Student: Which surface does this 90-residue minibinder cover on its target, a short chain dehydrogenase from Eurotiomycetes?

Target: MEPALEYPVEMFEKMMNVNVIGTFIPAKLCARIFKEQKISGSIVMIASMSGQIANRGLTCSAYNSSKAAVHQLCRSVAQEWGQYGIRVNTLSAGYVRTAMSNTLLRQKPSVEETWMRGALLGRLGTPEDFKAPVVYLLADGSAFMTGADLRVDGGHCASA

Starting binder: MKFIDISEVSKEELRELIKEAKKKDKKKGVKIEKEKVLGKPAVSVRVKLEDAEKFDEKLYDVLLEEGVSSVVIVANEDGIDVTFSFKDDN

Predicted complex (target, then binder):
Amino acid sequence: MEPALEYPVEMFEKMMNVNVIGTFIPAKLCARIFKEQKISGSIVMIASMSGQIANRGLTCSAYNSSKAAVHQLCRSVAQEWGQYGIRVNTLSAGYVRTAMSNTLLRQKPSVEETWMRGALLGRLGTPEDFKAPVVYLLADGSAFMTGADLRVDGGHCASA
Amino acid sequence: MKFIDISEVSKEELRELIKEAKKKDKKKGVKIEKEKVLGKPAVSVRVKLEDAEKFDEKLYDVLLEEGVSSVVIVANEDGIDVTFSFKDDN
């Protein structure tokens, strides 16, 4: 995580390739199958609230830009693939407690306090918090939902 | 969740892994924990971006044969994590 003025252009390029191209390739593969086999399939792209807001106190402009691009990729391919009955949606995660984020939080406890204050529910997410939202986006119960974003962030983006 | 590294399996091995995930767990009375999404069989794979252009042919035929019905995609600095869900067996 580097300030934008110090962020290497090559690392920015890698971030865009990993997050944007890396999302596109499997989506395109499955959409091709769904179209050819006339399957009304569902595609979920994992995005981030960081594609929608800048993170106060963090220097992650390349990551944020890449996740914003995933949101627009989702809308763009949903527009093209809706004619085939294919649904494409993003799930935008808030701050999540993982093995990797726990390492950061142990080293910088003030970050955890900042993240918890931003969440209206007063806690970080866990991987478990995202299972039901993903299932919902895949299920027939969301059949009229495509090109949309389901934000699961403990309320972080709802208020300043 | 365990991810299959797509660079370390053949097309035939991938086909067998997906078929095993679709099986009901009754062989010899052994219970095998199987991945499920919406009660449907699922398989999670990890692909490095550098390999992504070439894995298409390995995955396409197998996913087509097995009846992929949904996909969840998580791209990160370690690679592309993809979970496929399949139609139930007839």

Tutor: A largely hydrophobic helix face, from target Asn17 to Gln37, and the neighbouring strand, Ser42 to Ile46. The binder's second helix lies against the former, and its second strand pairs with the latter. All structures and binding outcomes here are computed, not measured.

Student: Take L38A+F55L. Binder Leu38 rests on target Val135, Leu138 and Ala139, while Phe55 grazes target Ile25 and Leu29. What is the effect?

Tutor: Predicted binding improves, so this becomes the template. Ala38 only brushes Val135, and Leu55 stays peripheral. Less bulk may ease the fit, but the contacts don't explain the gain.

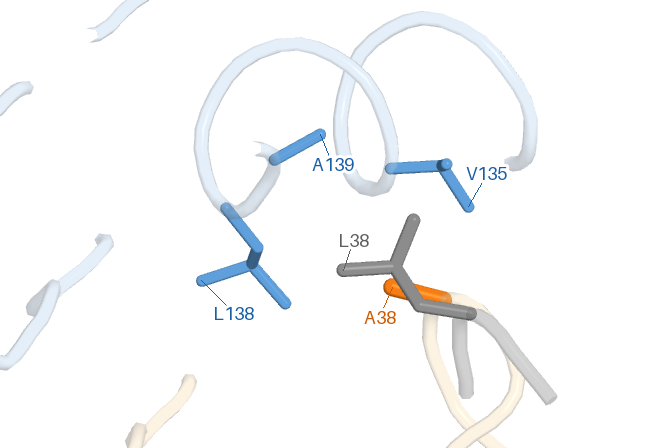
L38A beside target Val135, Leu138 and Ala139, with the old side chain gray, the new one orange and target residues blue. Each close-up shows one of several predicted models, with close polar atoms joined by dashes; the text follows the consensus of the predictions, so the two can differ.

Student: How does A38F+Y60P+V72I change binding? Ala38 skims target Val135, Tyr60 contacts Leu29, Arg32, Ile33 and Glu36, and Val72 meets Val44, Ile46 and Leu138.

Tutor: It erodes modelled binding. Phe38 reaches target Ala139 and Ile72 trades Val44 for Val134, but Pro60 keeps only Leu29. Proline probably costs most, removing the hydrogen bond to Glu36 and straining the helix.

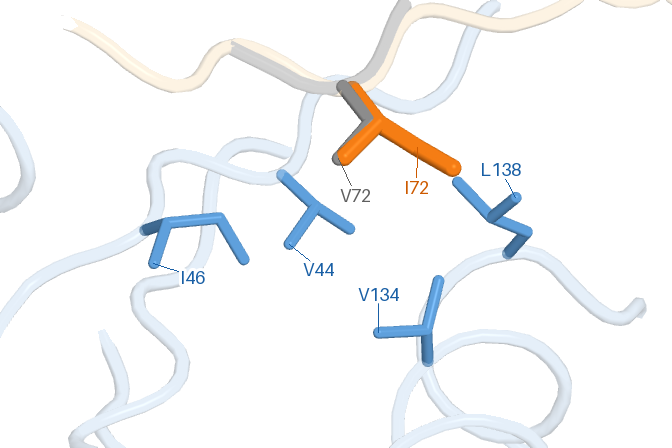
V72I with target Val44, Ile46, Val134 and Leu138.

Student: Would L64K+V68L+A75P lose grip? Leu64 touches target Gln37, Val68 touches Ile33, and Ala75 meets Asn19 and hydrogen-bonds to Lys67.

Tutor: No, its predicted grip stays about the same. Lys64 hydrogen-bonds to target Gln37 and Leu68 adds Cys30 and Phe34, while Pro75 gains Val18 but loses Lys67. These may cancel.

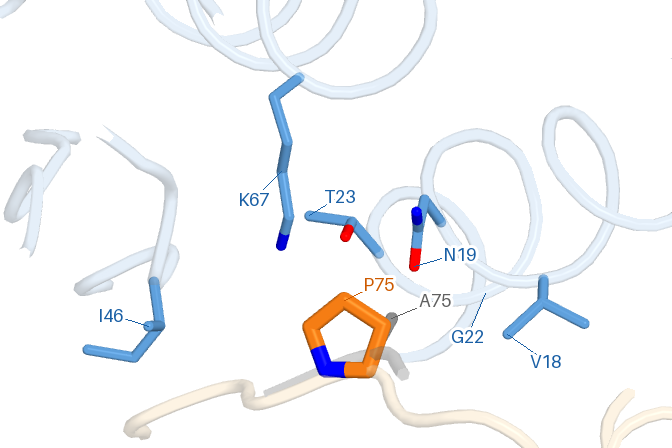
A75P near target Val18, Asn19 and Lys67.

Student: Where does L55I+L64Q+F84R stand? Leu55 grazes the target helix, Leu64 meets Gln37, and Phe84 covers Cys30.

Tutor: Far behind the template in the prediction, with no reliable bound arrangement to inspect. Burying arginine's charge near target Cys30 is a plausible but unproven cause.

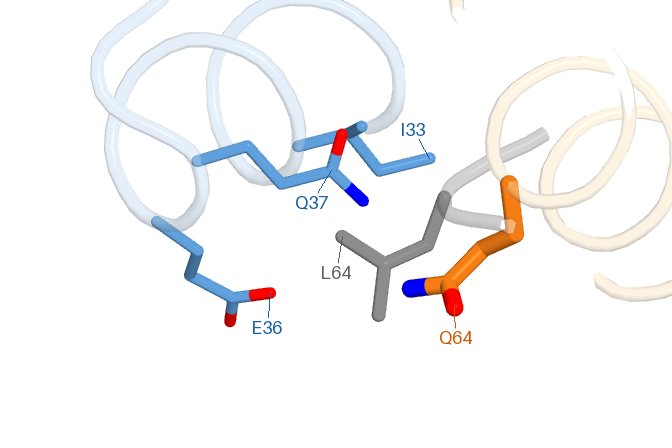
L64Q with target Ile33, Glu36 and Gln37.

Student: What about A52Q+L55I+L59F? Ala52 and Leu55 brush target Ile25, and Leu59 sits on Leu29.

Tutor: Computed binding is essentially unaltered. Gln52 and Ile55 settle against Ile25 while Phe59 eases off Leu29, perhaps an even trade. L55I alone therefore seems unlikely to explain the previous collapse.

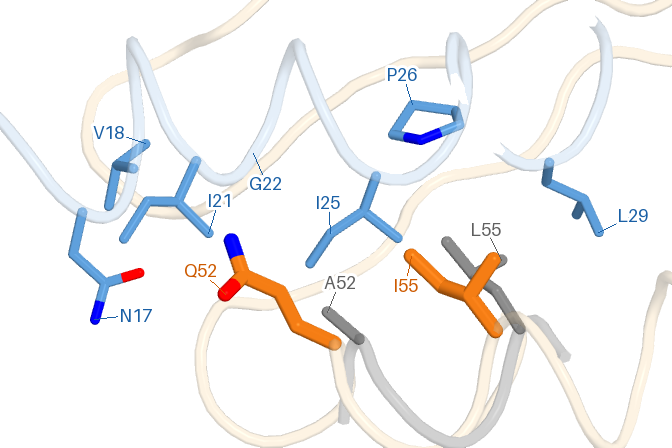
A52Q and L55I around target Ile25 and Leu29.

Student: What does S69Y+V71E+F84W do? Ser69 and Val71 pair backbones with the target strand, Val71 also touches Cys30 and Ile43, and Phe84 meets Cys30.

Tutor: It weakens predicted binding. Tyr69 loses the backbone bond to target Ser42, Trp84 hardly reaches Cys30, and Glu71 swaps Ile43 for Pro26. Frayed pairing and charge among hydrophobic residues could both contribute.

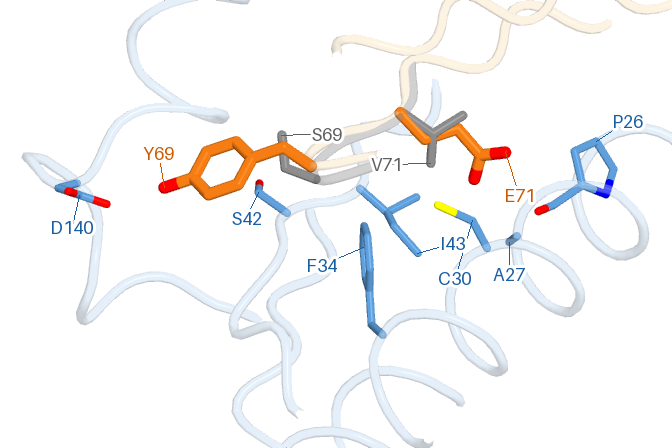
V71E and S69Y near target Cys30, Phe34, Ser42 and Ile43.

Student: Would L63I+S70V loosen the hold? Leu63 lies across target Leu29 and Ile33, and Ser70 against Ser42.

Tutor: Yes, greatly, according to the prediction. Ile63 keeps only Ile33, Val70 shifts to Leu138, and binder Tyr60 loses target Leu29 and Arg32. Isoleucine's branching near the backbone may unseat the helix, though Val70 could share the blame.

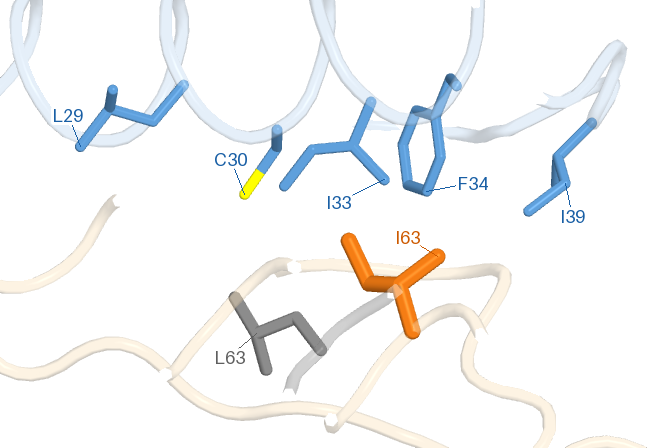
L63I with target Leu29, Cys30 and Ile33.

Student: How does L49I+T83I compare? Leu49 touches target Asn17 and Val18, while Thr83 has no lasting partner.

Tutor: About level with the template, as modelled. Ile49 keeps both contacts and Ile83 finds none, so the interface apparently changes little.

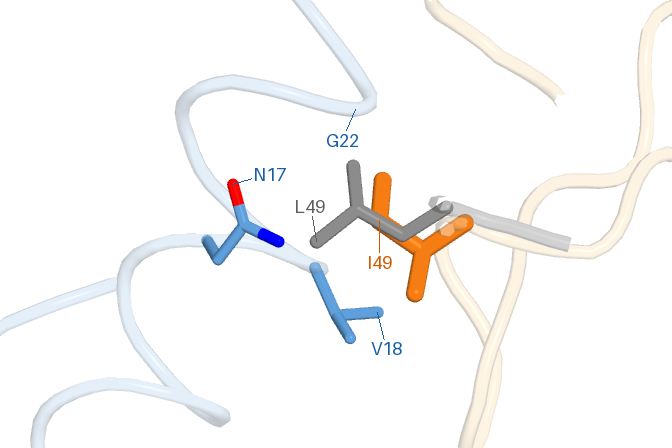
L49I beside target Asn17 and Val18.

Student: And the effect of L63Y+V72Q? Leu63 contacts target Leu29 and Ile33, and Val72 contacts Val44, Ile46 and Leu138.

Tutor: Predicted binding suffers badly. Tyr63 only skims Ile33, Gln72 holds Ile46 and Val134, and binder Ser69 loses its bond to target Ser42. Both replacements of Leu63 accompany large drops, suggesting its shape matters, although neither is isolated.

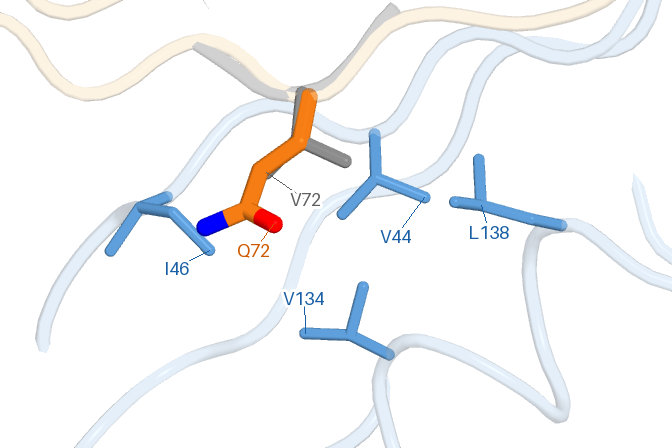
V72Q among target Val44, Ile46, Val134 and Leu138.

Student: How does I73V+A75E+D78N alter things? Ile73 touches target Thr23, Pro26 and Ala27, Ala75 meets Asn19 and Lys67, and Asp78 grazes Met100.

Tutor: It leaves expected binding much as it is. Val73 loses target Ala27 but keeps its strand pairing, Glu75 forms a salt bridge with Lys67, and Asn78 hydrogen-bonds to Lys14. The polar gains may offset the lost packing.

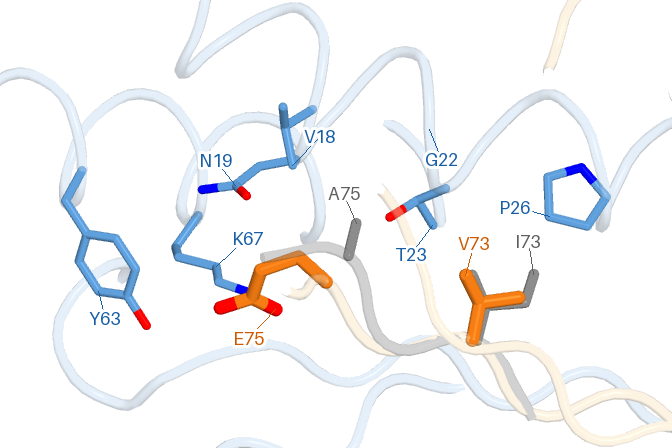
I73V and A75E near target Asn19, Thr23, Pro26 and Lys67.

Student: Would S69W+V71S lose grip? Ser69 bonds to target Ser42, and Val71 sits against Cys30 and Ile43.

Tutor: Yes, its predicted grip loosens. Trp69 reaches target Leu138 but loses the Ser42 bond, while Ser71 keeps only backbone contacts. As with Tyr69, a large ring may disturb the pairing.

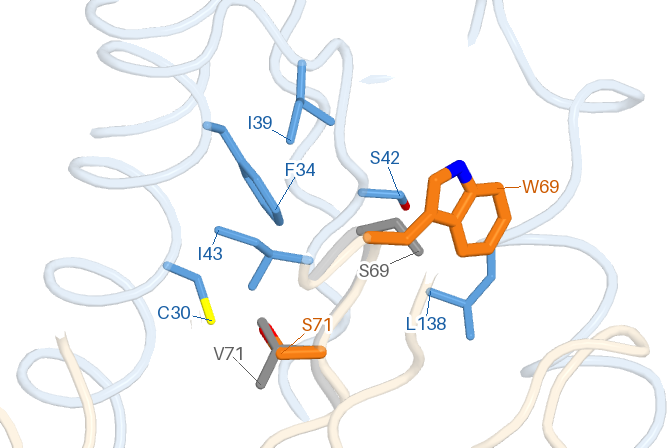
V71S and S69W with target Cys30, Ser42, Ile43 and Leu138.

Student: Where does V71A+V72N fall? Val71 faces target Cys30 and Ile43, and Val72 faces Val44, Ile46 and Leu138.

Tutor: Roughly level with the template in the calculations. Ala71 loses its side-chain contacts, and Asn72 touches Ile46 and Val134. The backbone bonds survive, and probably matter more than either valine.

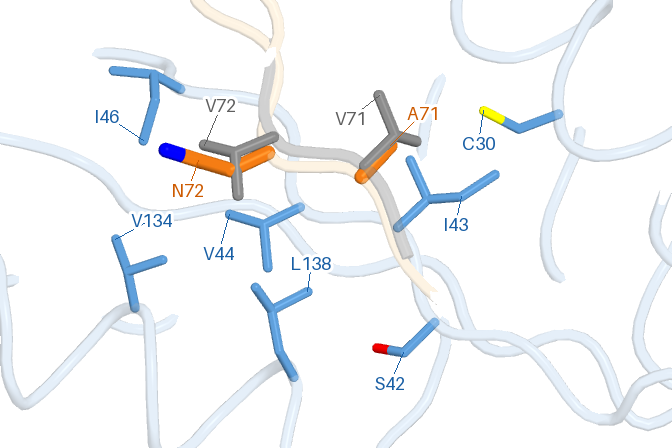
V71A and V72N along target Ser42, Ile43, Val44 and Ile46.

Student: What effect has V37A+D56E+V68A? Val37 brushes target Leu138, Asp56 forms a salt bridge with Arg32, and Val68 touches Ile33.

Tutor: Modelled binding hardly changes. Ala37 loses contact and Ala68 merely grazes target Phe34 and Ile39. Glu56 keeps the salt bridge and adds Leu29, possibly compensating.

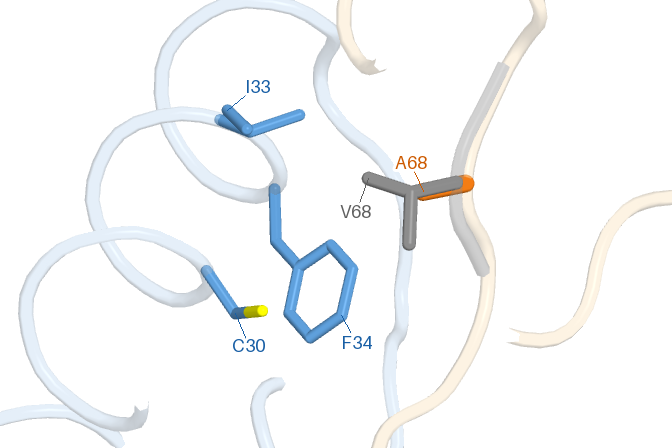
V68A near target Cys30, Ile33 and Phe34.

Student: How about V71A+I73W? Val71 meets target Cys30 and Ile43, while Ile73 meets Thr23, Pro26 and Ala27 and pairs with Val44 and Ile46.

Tutor: It sharply erodes predicted binding. Ala71 again keeps only backbone bonds. Trp73 adds target Ile43 and Met45 but loses its bond to Val44. Since V71A was tolerated earlier, tryptophan probably wedges the strands apart.

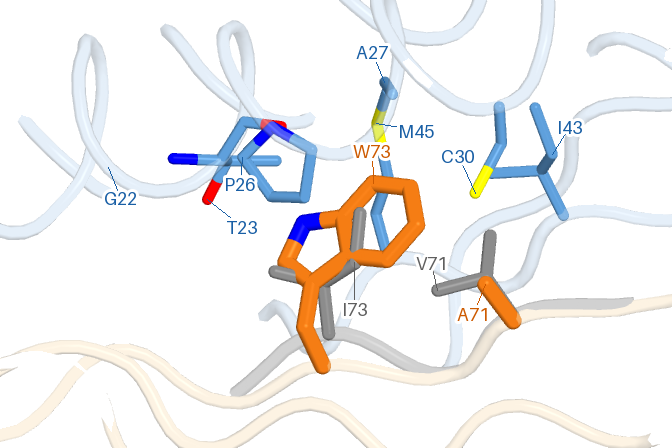
I73W and V71A with target Thr23, Pro26, Ala27, Ile43 and Met45.

Student: Would L49I+V68L+V82L lose grip? Leu49 touches target Asn17 and Val18, Val68 touches Ile33, and Val82 touches Pro26.

Tutor: No, its predicted grip tightens, making it the template. Ile49 keeps Val18, Leu68 spans Cys30, Ile33 and Phe34, and Leu82 stays on Pro26. Fuller hydrophobic packing may help. L49I and V68L each appeared in neutral mutants, so V82L or the combination may be responsible.

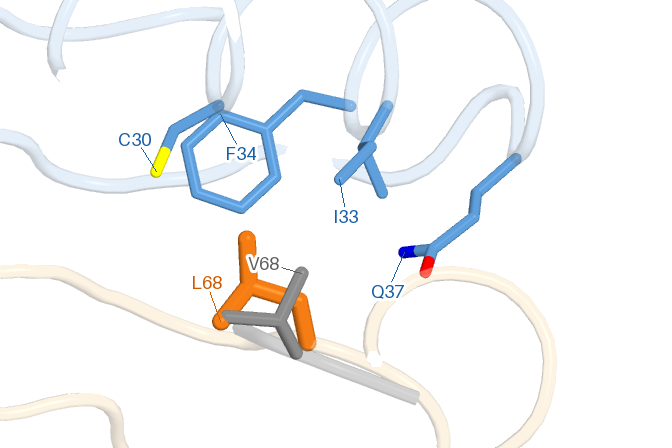
V68L with target Cys30, Ile33, Phe34 and Gln37.

Student: Which design is best overall?

Tutor: That one, carrying L38A+L49I+F55L+V68L+V82L. It is predicted to bind far better than the start, with a confidently modelled interface.

Final binder: MKFIDISEVSKEELRELIKEAKKKDKKKGVKIEKEKVAGKPAVSVRVKIEDAEKLDEKLYDVLLEEGLSSVVIVANEDGIDLTFSFKDDN

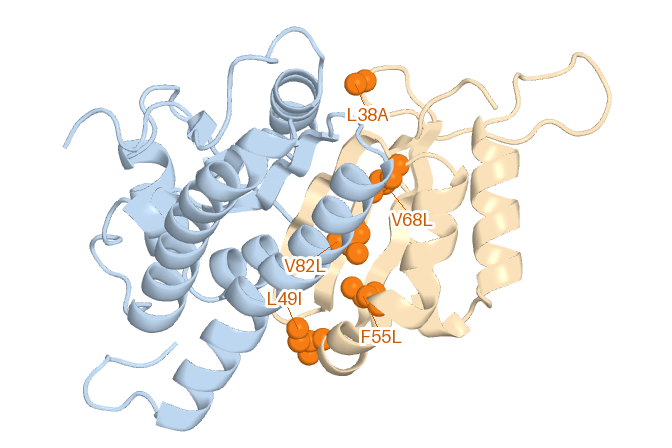
The final complex, with the target pale blue, the binder pale orange and mutated side chains as orange spheres.

Student: So what does this target want?

Tutor: The predictions favor intact backbone pairing of binder positions 69, 71 and 73 with target Ser42, Val44 and Ile46, using a small residue at 69 and modest aliphatic ones at 71 and 73. Over the target helix they favor Tyr60, Leu63, Leu68, Leu82 and Phe84, with an acidic residue at 56 facing target Arg32. Binder positions 52, 64 and 75 look more permissive.

They disfavor large rings at 69 or 73, proline at 60, replacing Leu63, and charge near target Cys30. These lessons rest on combined mutations, so each remains an inference.